A binder for this site has to cover a strip of nonpolar side chains while also accommodating the glutamates and histidines that lie among and beside them. The surface is mostly helical and belongs to subunit IIA of a bacterial PTS lactose/cellobiose transporter.

Target sequence: MFADEELVMELLVNAGQARSDAMEAIRCAGQKDWQGATQLMASSESACLQAHKIQTALISQDEGCGKIKVNLILIHAQDHLMNAILCQDLAREIISLRKELHA

Starting minibinder, 94 residues: GAELERAIETLLRIIRRATIEAIAQGDNLEMLKKTLEAYKILNALVKAAEDPDKREEVIKELRKAARALKRDLRAFRAENGIPDDDADLDADDD

A model of the two together, with the target as the first chain:
């Protein structure tokens, strides 16, 4: 079946969603919409959790010894997951800073 | 048989083309979501086709999904200034 292609696409979509929501949360914080920022970070974390579950399943199937077939779309999806995680970390710091500045 | 396999191949070809083009356009999230939904439909229909009594319905639904994704890809191309070169996508028109 084409379940592996679906799984990789789901990883890519969820990583993209996580990054997009984190960036929008920063924008909400810039407008002092703290509730919007909180809701978007929660949405980002949910999408990232789904992507991480897929990544973990792939690592488990691979057993750290190359048992799965890796293609460039999978590598691209993994890059986007790492970018989303970094974006979330930075977004949390930026939102915290903006709250402190407007306290 | 052959009719089922051709319907599957047609949808999959459109999915893969749309995926590549969405990635090339900065990982366009809206288009990627449409390709993910099409993958889910494809896999569900392939599983349903294991029941021979459902094969004709599955073929009809595969063709419907292919037409829908083809429309989405053409709209995506128009929005992004991509030439509509569909020679590979028109296999079902004959």

Every structure and every verdict on binding here was computed, not measured.

In the starting model, binder helices 1 and 2 lay against the target from F2 to Q17, and the end of helix 1 and the following loop reached target I73, H76 and H80. A script chose the changes. Each trial was built on and compared with the current lead, the best design up to that point.

Trial 1 combined R16Y in helix 1 with L42G in helix 2, and predicted binding was reduced. Binder R16 had formed a salt bridge with target E5, whereas the tyrosine only grazed target I73. Glycine gave up most of the leucine's contact with target F2, and binder I23 lost target I73. Either change could have been responsible, and neither was kept.

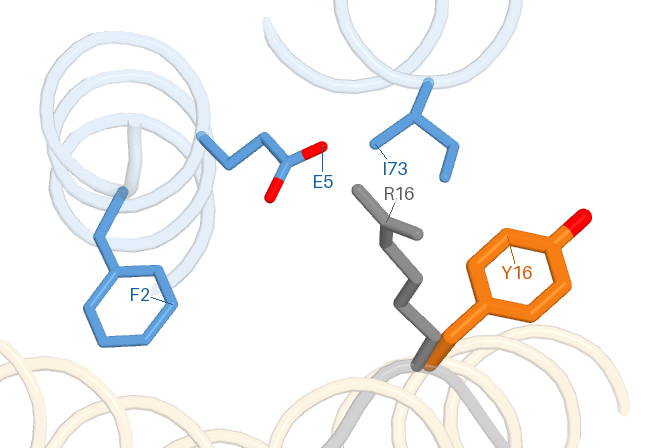
R16Y near target F2, E5 and I73, with the old side chain in gray, the new one in orange and target residues in blue. Here and below, any dashes link polar atoms that lie close in one sampled model; the discussion ignores those that don't recur across predictions.

Trial 2 paired L11F in helix 1 with D90E in a loop, and it ranked better. Neither position touched the target consistently, before or after, so the contacts do not explain the gain or show which change produced it. Both were carried forward in the current lead.

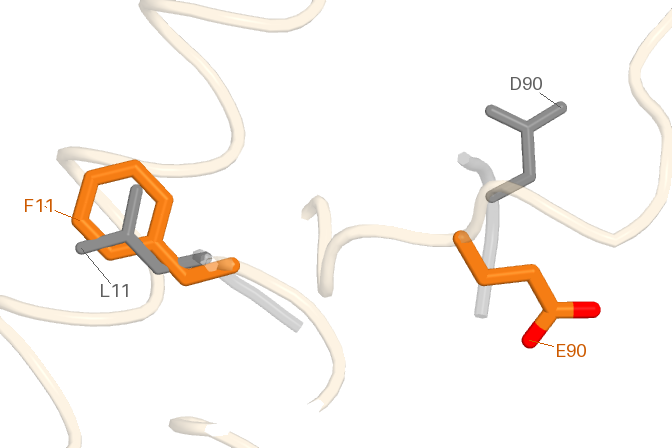
L11F and D90E, with no target residue near enough to draw.

Trial 3 made L36S and N43Y in helix 2, and predicted binding was much weaker. Binder L36 had rested on target M9, E10 and V13, which the small, polar serine hardly reached. Y43 still lay against target F2 but lacked the asparagine's hydrogen bonds to the F2 backbone and to target E6. A new contact between binder V46 and target F2 apparently could not offset these losses.

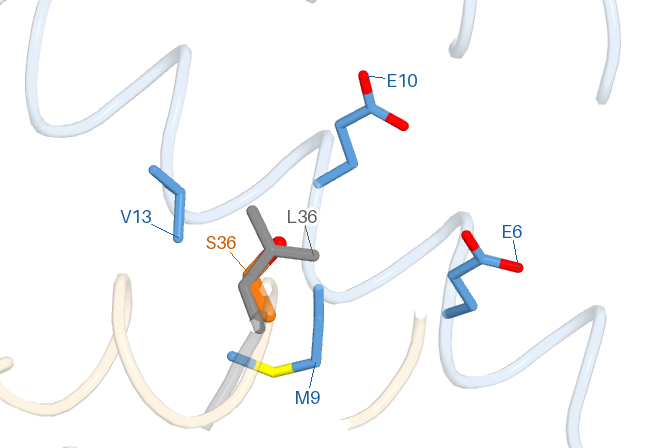
L36S with target E6, M9, E10 and V13.

Trial 4, with D27N in the loop after helix 1 and Y39A in helix 2, ranked far worse. In the current lead, D27 hydrogen-bonded to target H76 and H80, while Y39 hydrogen-bonded to target E5 and lay across E5, E6 and M9. The variant could not be placed reliably on the target, so its contacts are unknown. Removal of the large aromatic ring is a plausible cause, though this trial did not isolate it.

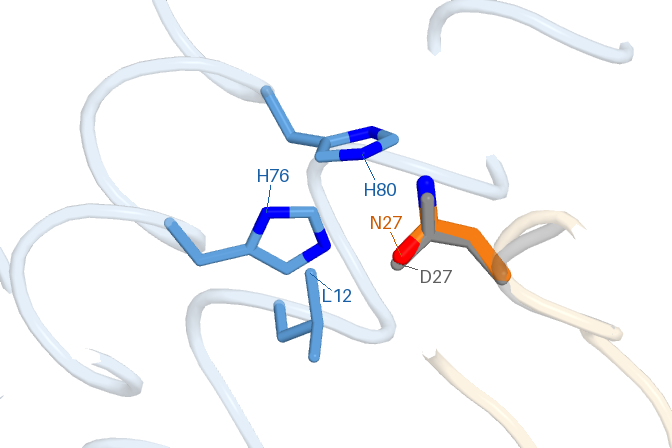
D27N with target L12, H76 and H80, the variant superimposed on the earlier design's pose.

Trial 5 introduced L12E in helix 1 and D27E in the loop, and it underperformed in silico. Binder E12 still touched target F2, and E27 kept the hydrogen bonds to target H76 and H80. Elsewhere, binder I23 lost target I73 and binder Y39 lost its hydrogen bond to target E5. A charge beside a phenyl ring may be costly, or the longer loop side chain may have shifted the fit.

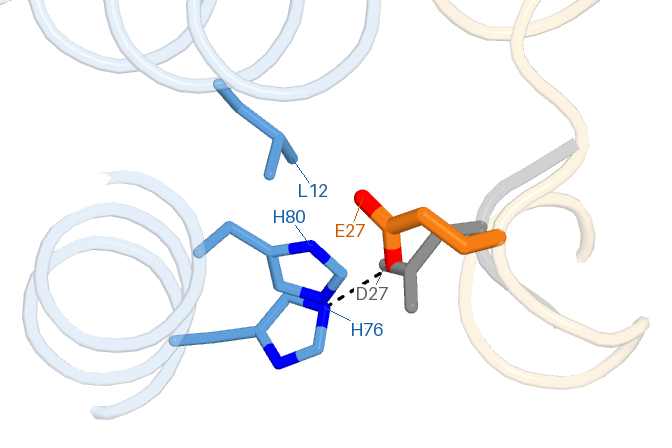
D27E beside target L12, H76 and H80.

Trial 6 tested R16E alone, and predicted binding was greatly reduced. The salt bridge to target E5 vanished, and the glutamate found no lasting partner. Binder I23 again left target I73, and binder Y39 stopped hydrogen-bonding to E5. This single change suggests that a positive charge facing E5 helps hold helix 1 in place, whereas a negative one would be repelled.

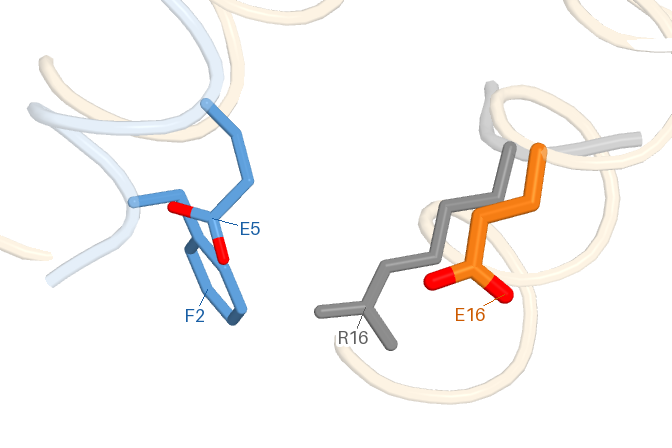
R16E with target F2 and E5.

Trial 7 brought together D27Q and L36Q, and it ranked far worse. In the loop, Q27 touched target H76 and H80 but hydrogen-bonded only to H76. On helix 2, Q36 still met target M9, E10 and V13. Keeping a contact does not guarantee suitable chemistry: an amide pressed against methionine and valine sheds water for little return. That may have contributed, but the changes were not separated.

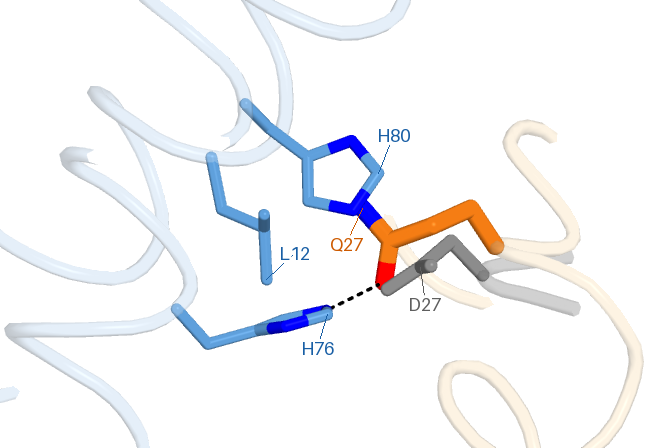
D27Q near target L12, H76 and H80.

Trial 8 made the single change T35I in helix 2, and predicted binding was improved. The threonine had only brushed target M9, while isoleucine packed against it. Both side chains are beta-branched, but isoleucine replaces the hydroxyl with a larger hydrocarbon group, which probably suits the nonpolar methionine better. T35I joined L11F and D90E in the current lead.

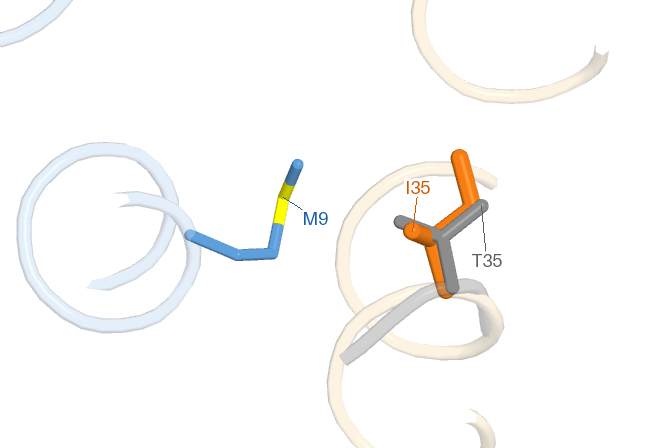
T35I beside target M9.

Trial 9, A48K in helix 2, left predicted binding essentially unchanged. Neither residue engaged the target steadily, so the added charge presumably had little to act on. It was not retained.

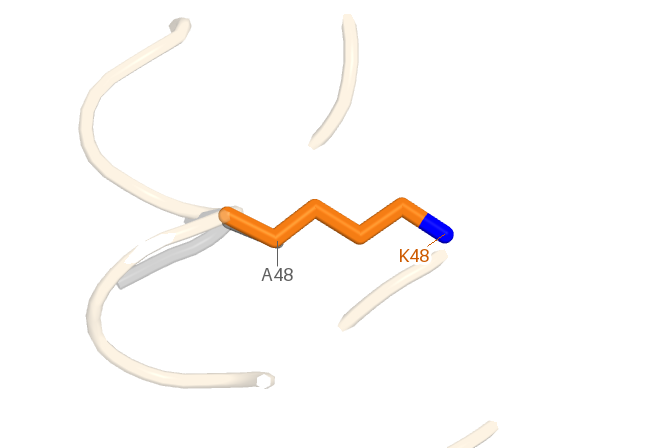
A48K, with no target residue within drawing range.

Trial 10 combined I23S in helix 1 with K40R in helix 2, and predicted binding was weaker. Binder I23 had nestled against target L12, I73 and H76, but serine only skimmed I73 and H76. R40 kept the lysine's contact with target E6 and added salt bridges to target E6 and E10. The lost nonpolar packing seems to have outweighed any benefit from the new charge pairs.

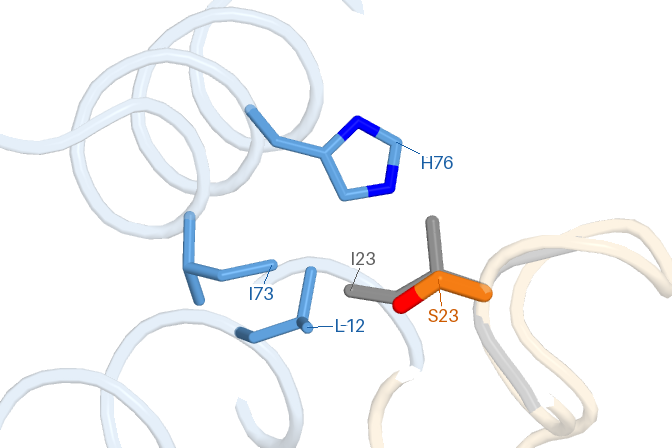
I23S with target L12, I73 and H76.

Trial 11 made Y39R and K40Y in helix 2, and it underperformed badly in silico. R39 formed a salt bridge with target E5 but no longer covered target E6 and M9. Y40 touched target E6 and E10 and hydrogen-bonded to E10. Meanwhile binder I8, L12 and L42 all lost target F2, so the disturbance spread beyond the changed positions.

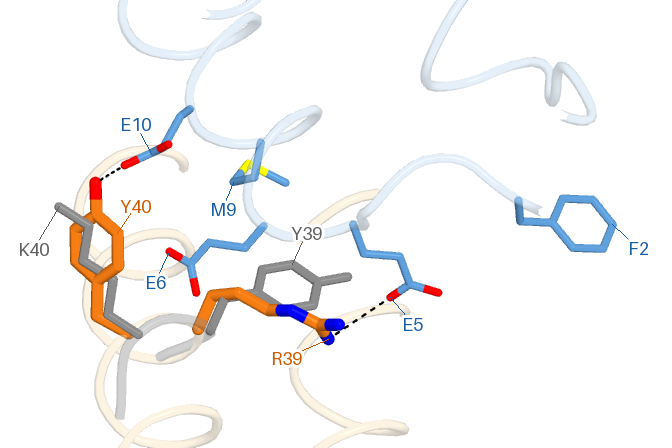
Y39R and K40Y among target F2, E5, E6, M9 and E10.

Trial 12 took Y39R by itself, and it too ranked far worse. The arginine paired with target E5 and this time touched target M9, yet binder I8, L12 and L42 again parted from target F2. Y39R was therefore enough to cause a large loss. The tyrosine ring probably supports the surrounding nonpolar packing in a way that a flexible, charged side chain cannot.

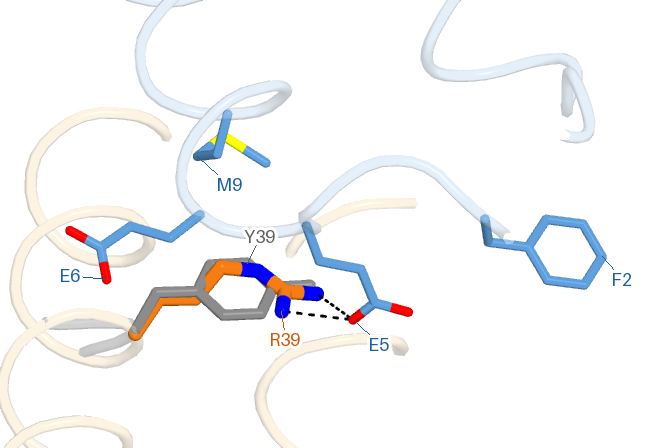
Y39R with target F2, E5, E6 and M9.

Trial 13 introduced R16I and Y39I, and predicted binding was sharply reduced. No trustworthy arrangement of the complex emerged, so the new contacts cannot be described. Both original residues had made polar interactions with target E5, which an isoleucine side chain cannot supply.

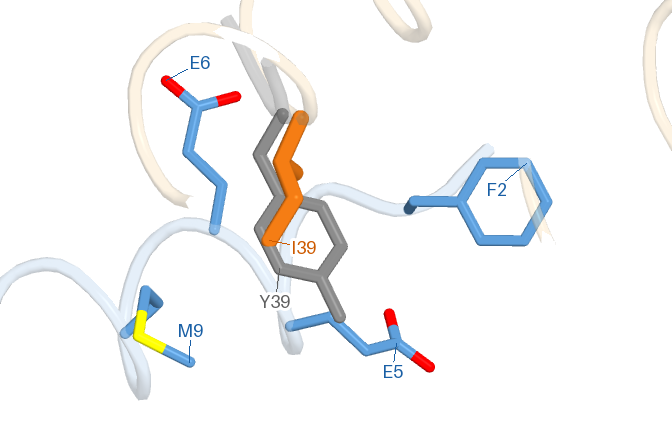
Y39I shown with target F2, E5, E6 and M9.

Trial 14, Q25E in the loop after helix 1, ranked about level with the current lead. Although close in sequence to binder I23 and D27, this position had no stable target contact as either amide or acid. The change was dropped.

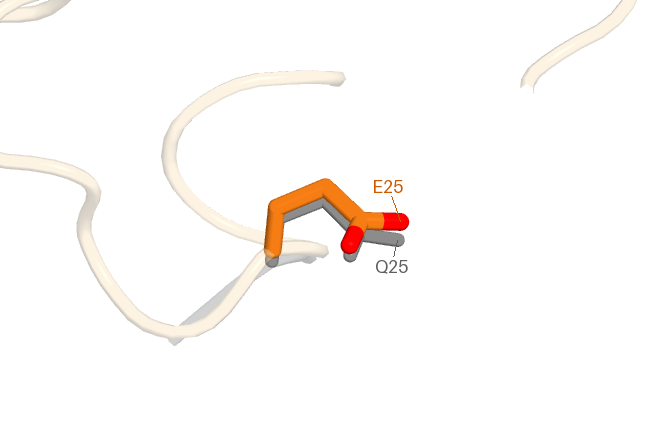
Q25E, with no target residue close enough to show.

Trial 15 paired D27N in the loop with L42I in helix 2, and predicted binding was about the same. N27 kept a hydrogen bond to target H76 and touched target H80 without hydrogen-bonding to it. I42 lay against target F2 as leucine had. Neither change was kept, but the result suggests that the charge at position 27 and its bond to H80 were dispensable. By inference, Y39A and L36Q become the likelier causes of the losses in trials 4 and 7.

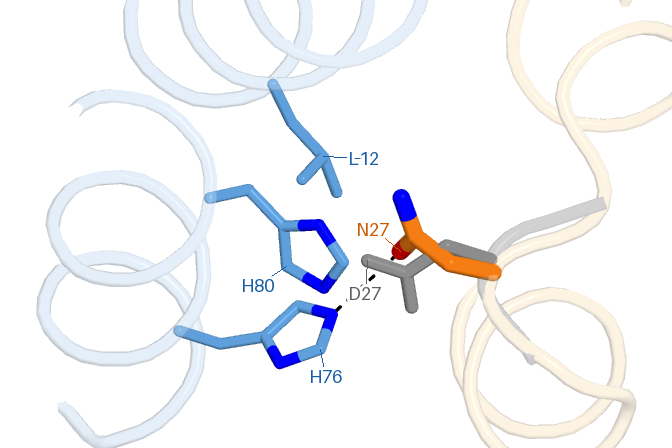
D27N beside target L12, H76 and H80.

Trial 16 combined R16F with D27L, and predicted binding was much weaker. F16 had no persistent contact to replace the salt bridge with target E5. L27 touched target L12 and H80 but could not hydrogen-bond to the histidines. Binder T19 also lost target M9, and binder I23 lost target L12 and I73, as though helix 1 had loosened from the surface.

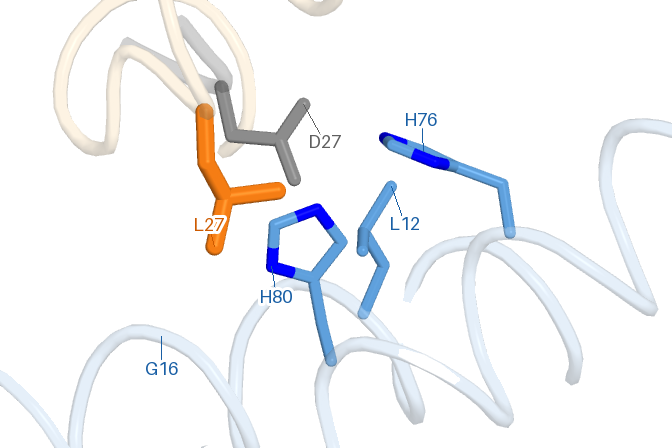
D27L with target L12, G16, H76 and H80.

Trial 17 placed A78E in helix 3, with no appreciable change in predicted binding. Neither alanine nor glutamate made sustained contact with the target, and the current lead stayed as it was.

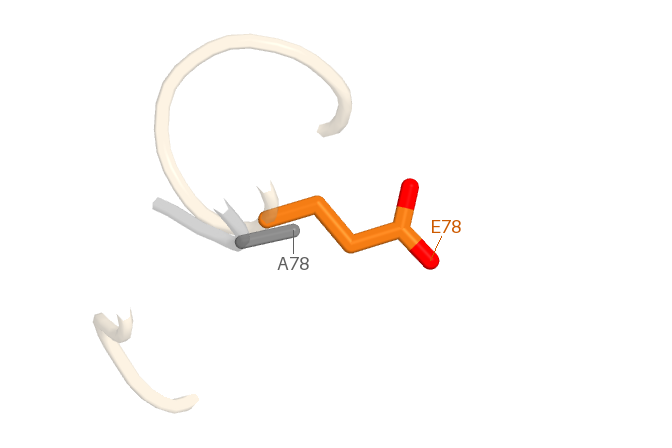
A78E, with no target residue nearby to draw.

Trial 18, with R16F in helix 1 and L32W in helix 2, underperformed by a wide margin in silico. W32 touched target M9 and L12, as the leucine had, while F16 again lacked a partner. Binder T19 and I23 lost the same contacts as in trial 16. The repeated pattern points toward the shared R16F, although the bulky tryptophan may have added to the loss.

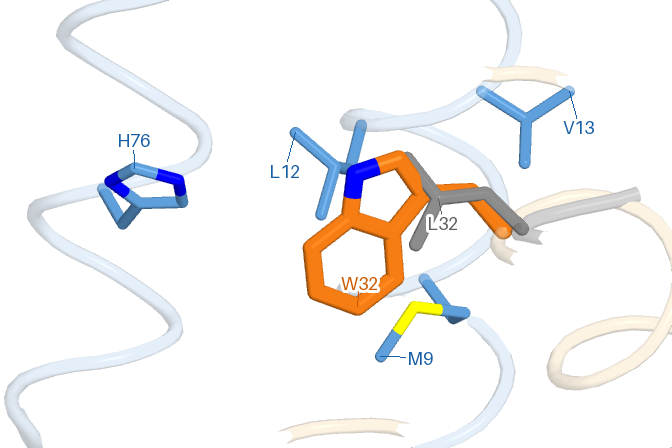
L32W near target M9, L12, V13 and H76.

Trial 19 made I8Y in helix 1 and L32E in helix 2, and predicted binding was roughly unchanged. Y8 gave up the isoleucine's contact with target F2, and E32 kept target L12 but lost target M9. Binder N43 also lost its hydrogen bond to the F2 backbone. The contacts do not explain why these losses cost so little. Neither change was carried forward.

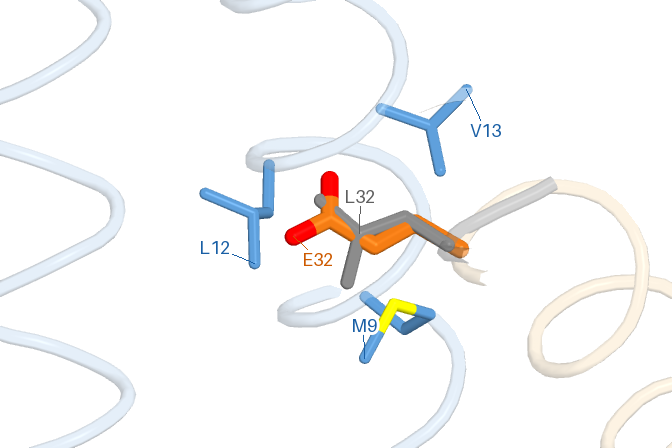
L32E with target M9, L12 and V13.

The best design overall was the one from trial 8, carrying L11F, T35I and D90E. It ranked far better than the start, and its interface was predicted with confidence.

Final sequence: GAELERAIETFLRIIRRATIEAIAQGDNLEMLKKILEAYKILNALVKAAEDPDKREEVIKELRKAARALKRDLRAFRAENGIPDDDADLEADDD

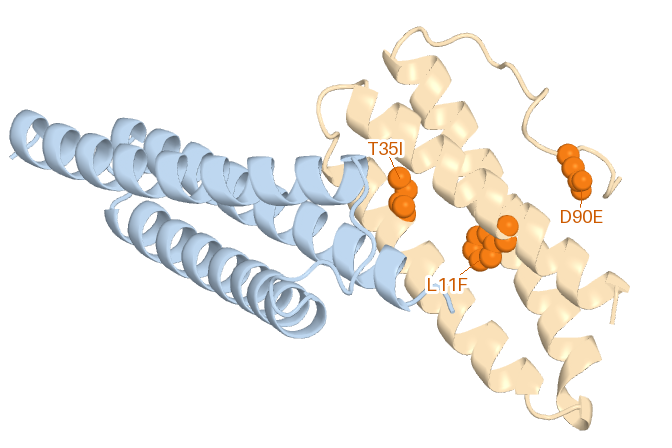
The whole final complex, with the target in pale blue, the binder in pale orange and the side chains changed by L11F, T35I and D90E as orange spheres.

Against this target, the predictions favor arginine at binder position 16 to pair with target E5, tyrosine at 39 to span target E5, E6 and M9, and isoleucine at 35 to pack against M9. Each preference is backed by a single-change trial. Paired changes give more tentative support to nonpolar side chains at 23, facing target L12, I73 and H76, and at 36, facing target M9 and V13. The same holds for aliphatic residues at 12 and 42 and a hydrogen-bonding asparagine at 43, all around target F2. Near the target histidines, a short polar residue at 27, aspartate or asparagine, appears suitable. Binder F11 and E90 were favored as a pair for no evident reason, while positions 8, 25, 32, 48 and 78 each tolerated a substitution.

The predictions argue against removing or reversing the charge at binder position 16, replacing the tyrosine at 39, or putting small or polar residues at 23 and 36. They also caution against trading nonpolar packing for a salt bridge, since every variant that made that trade ranked worse.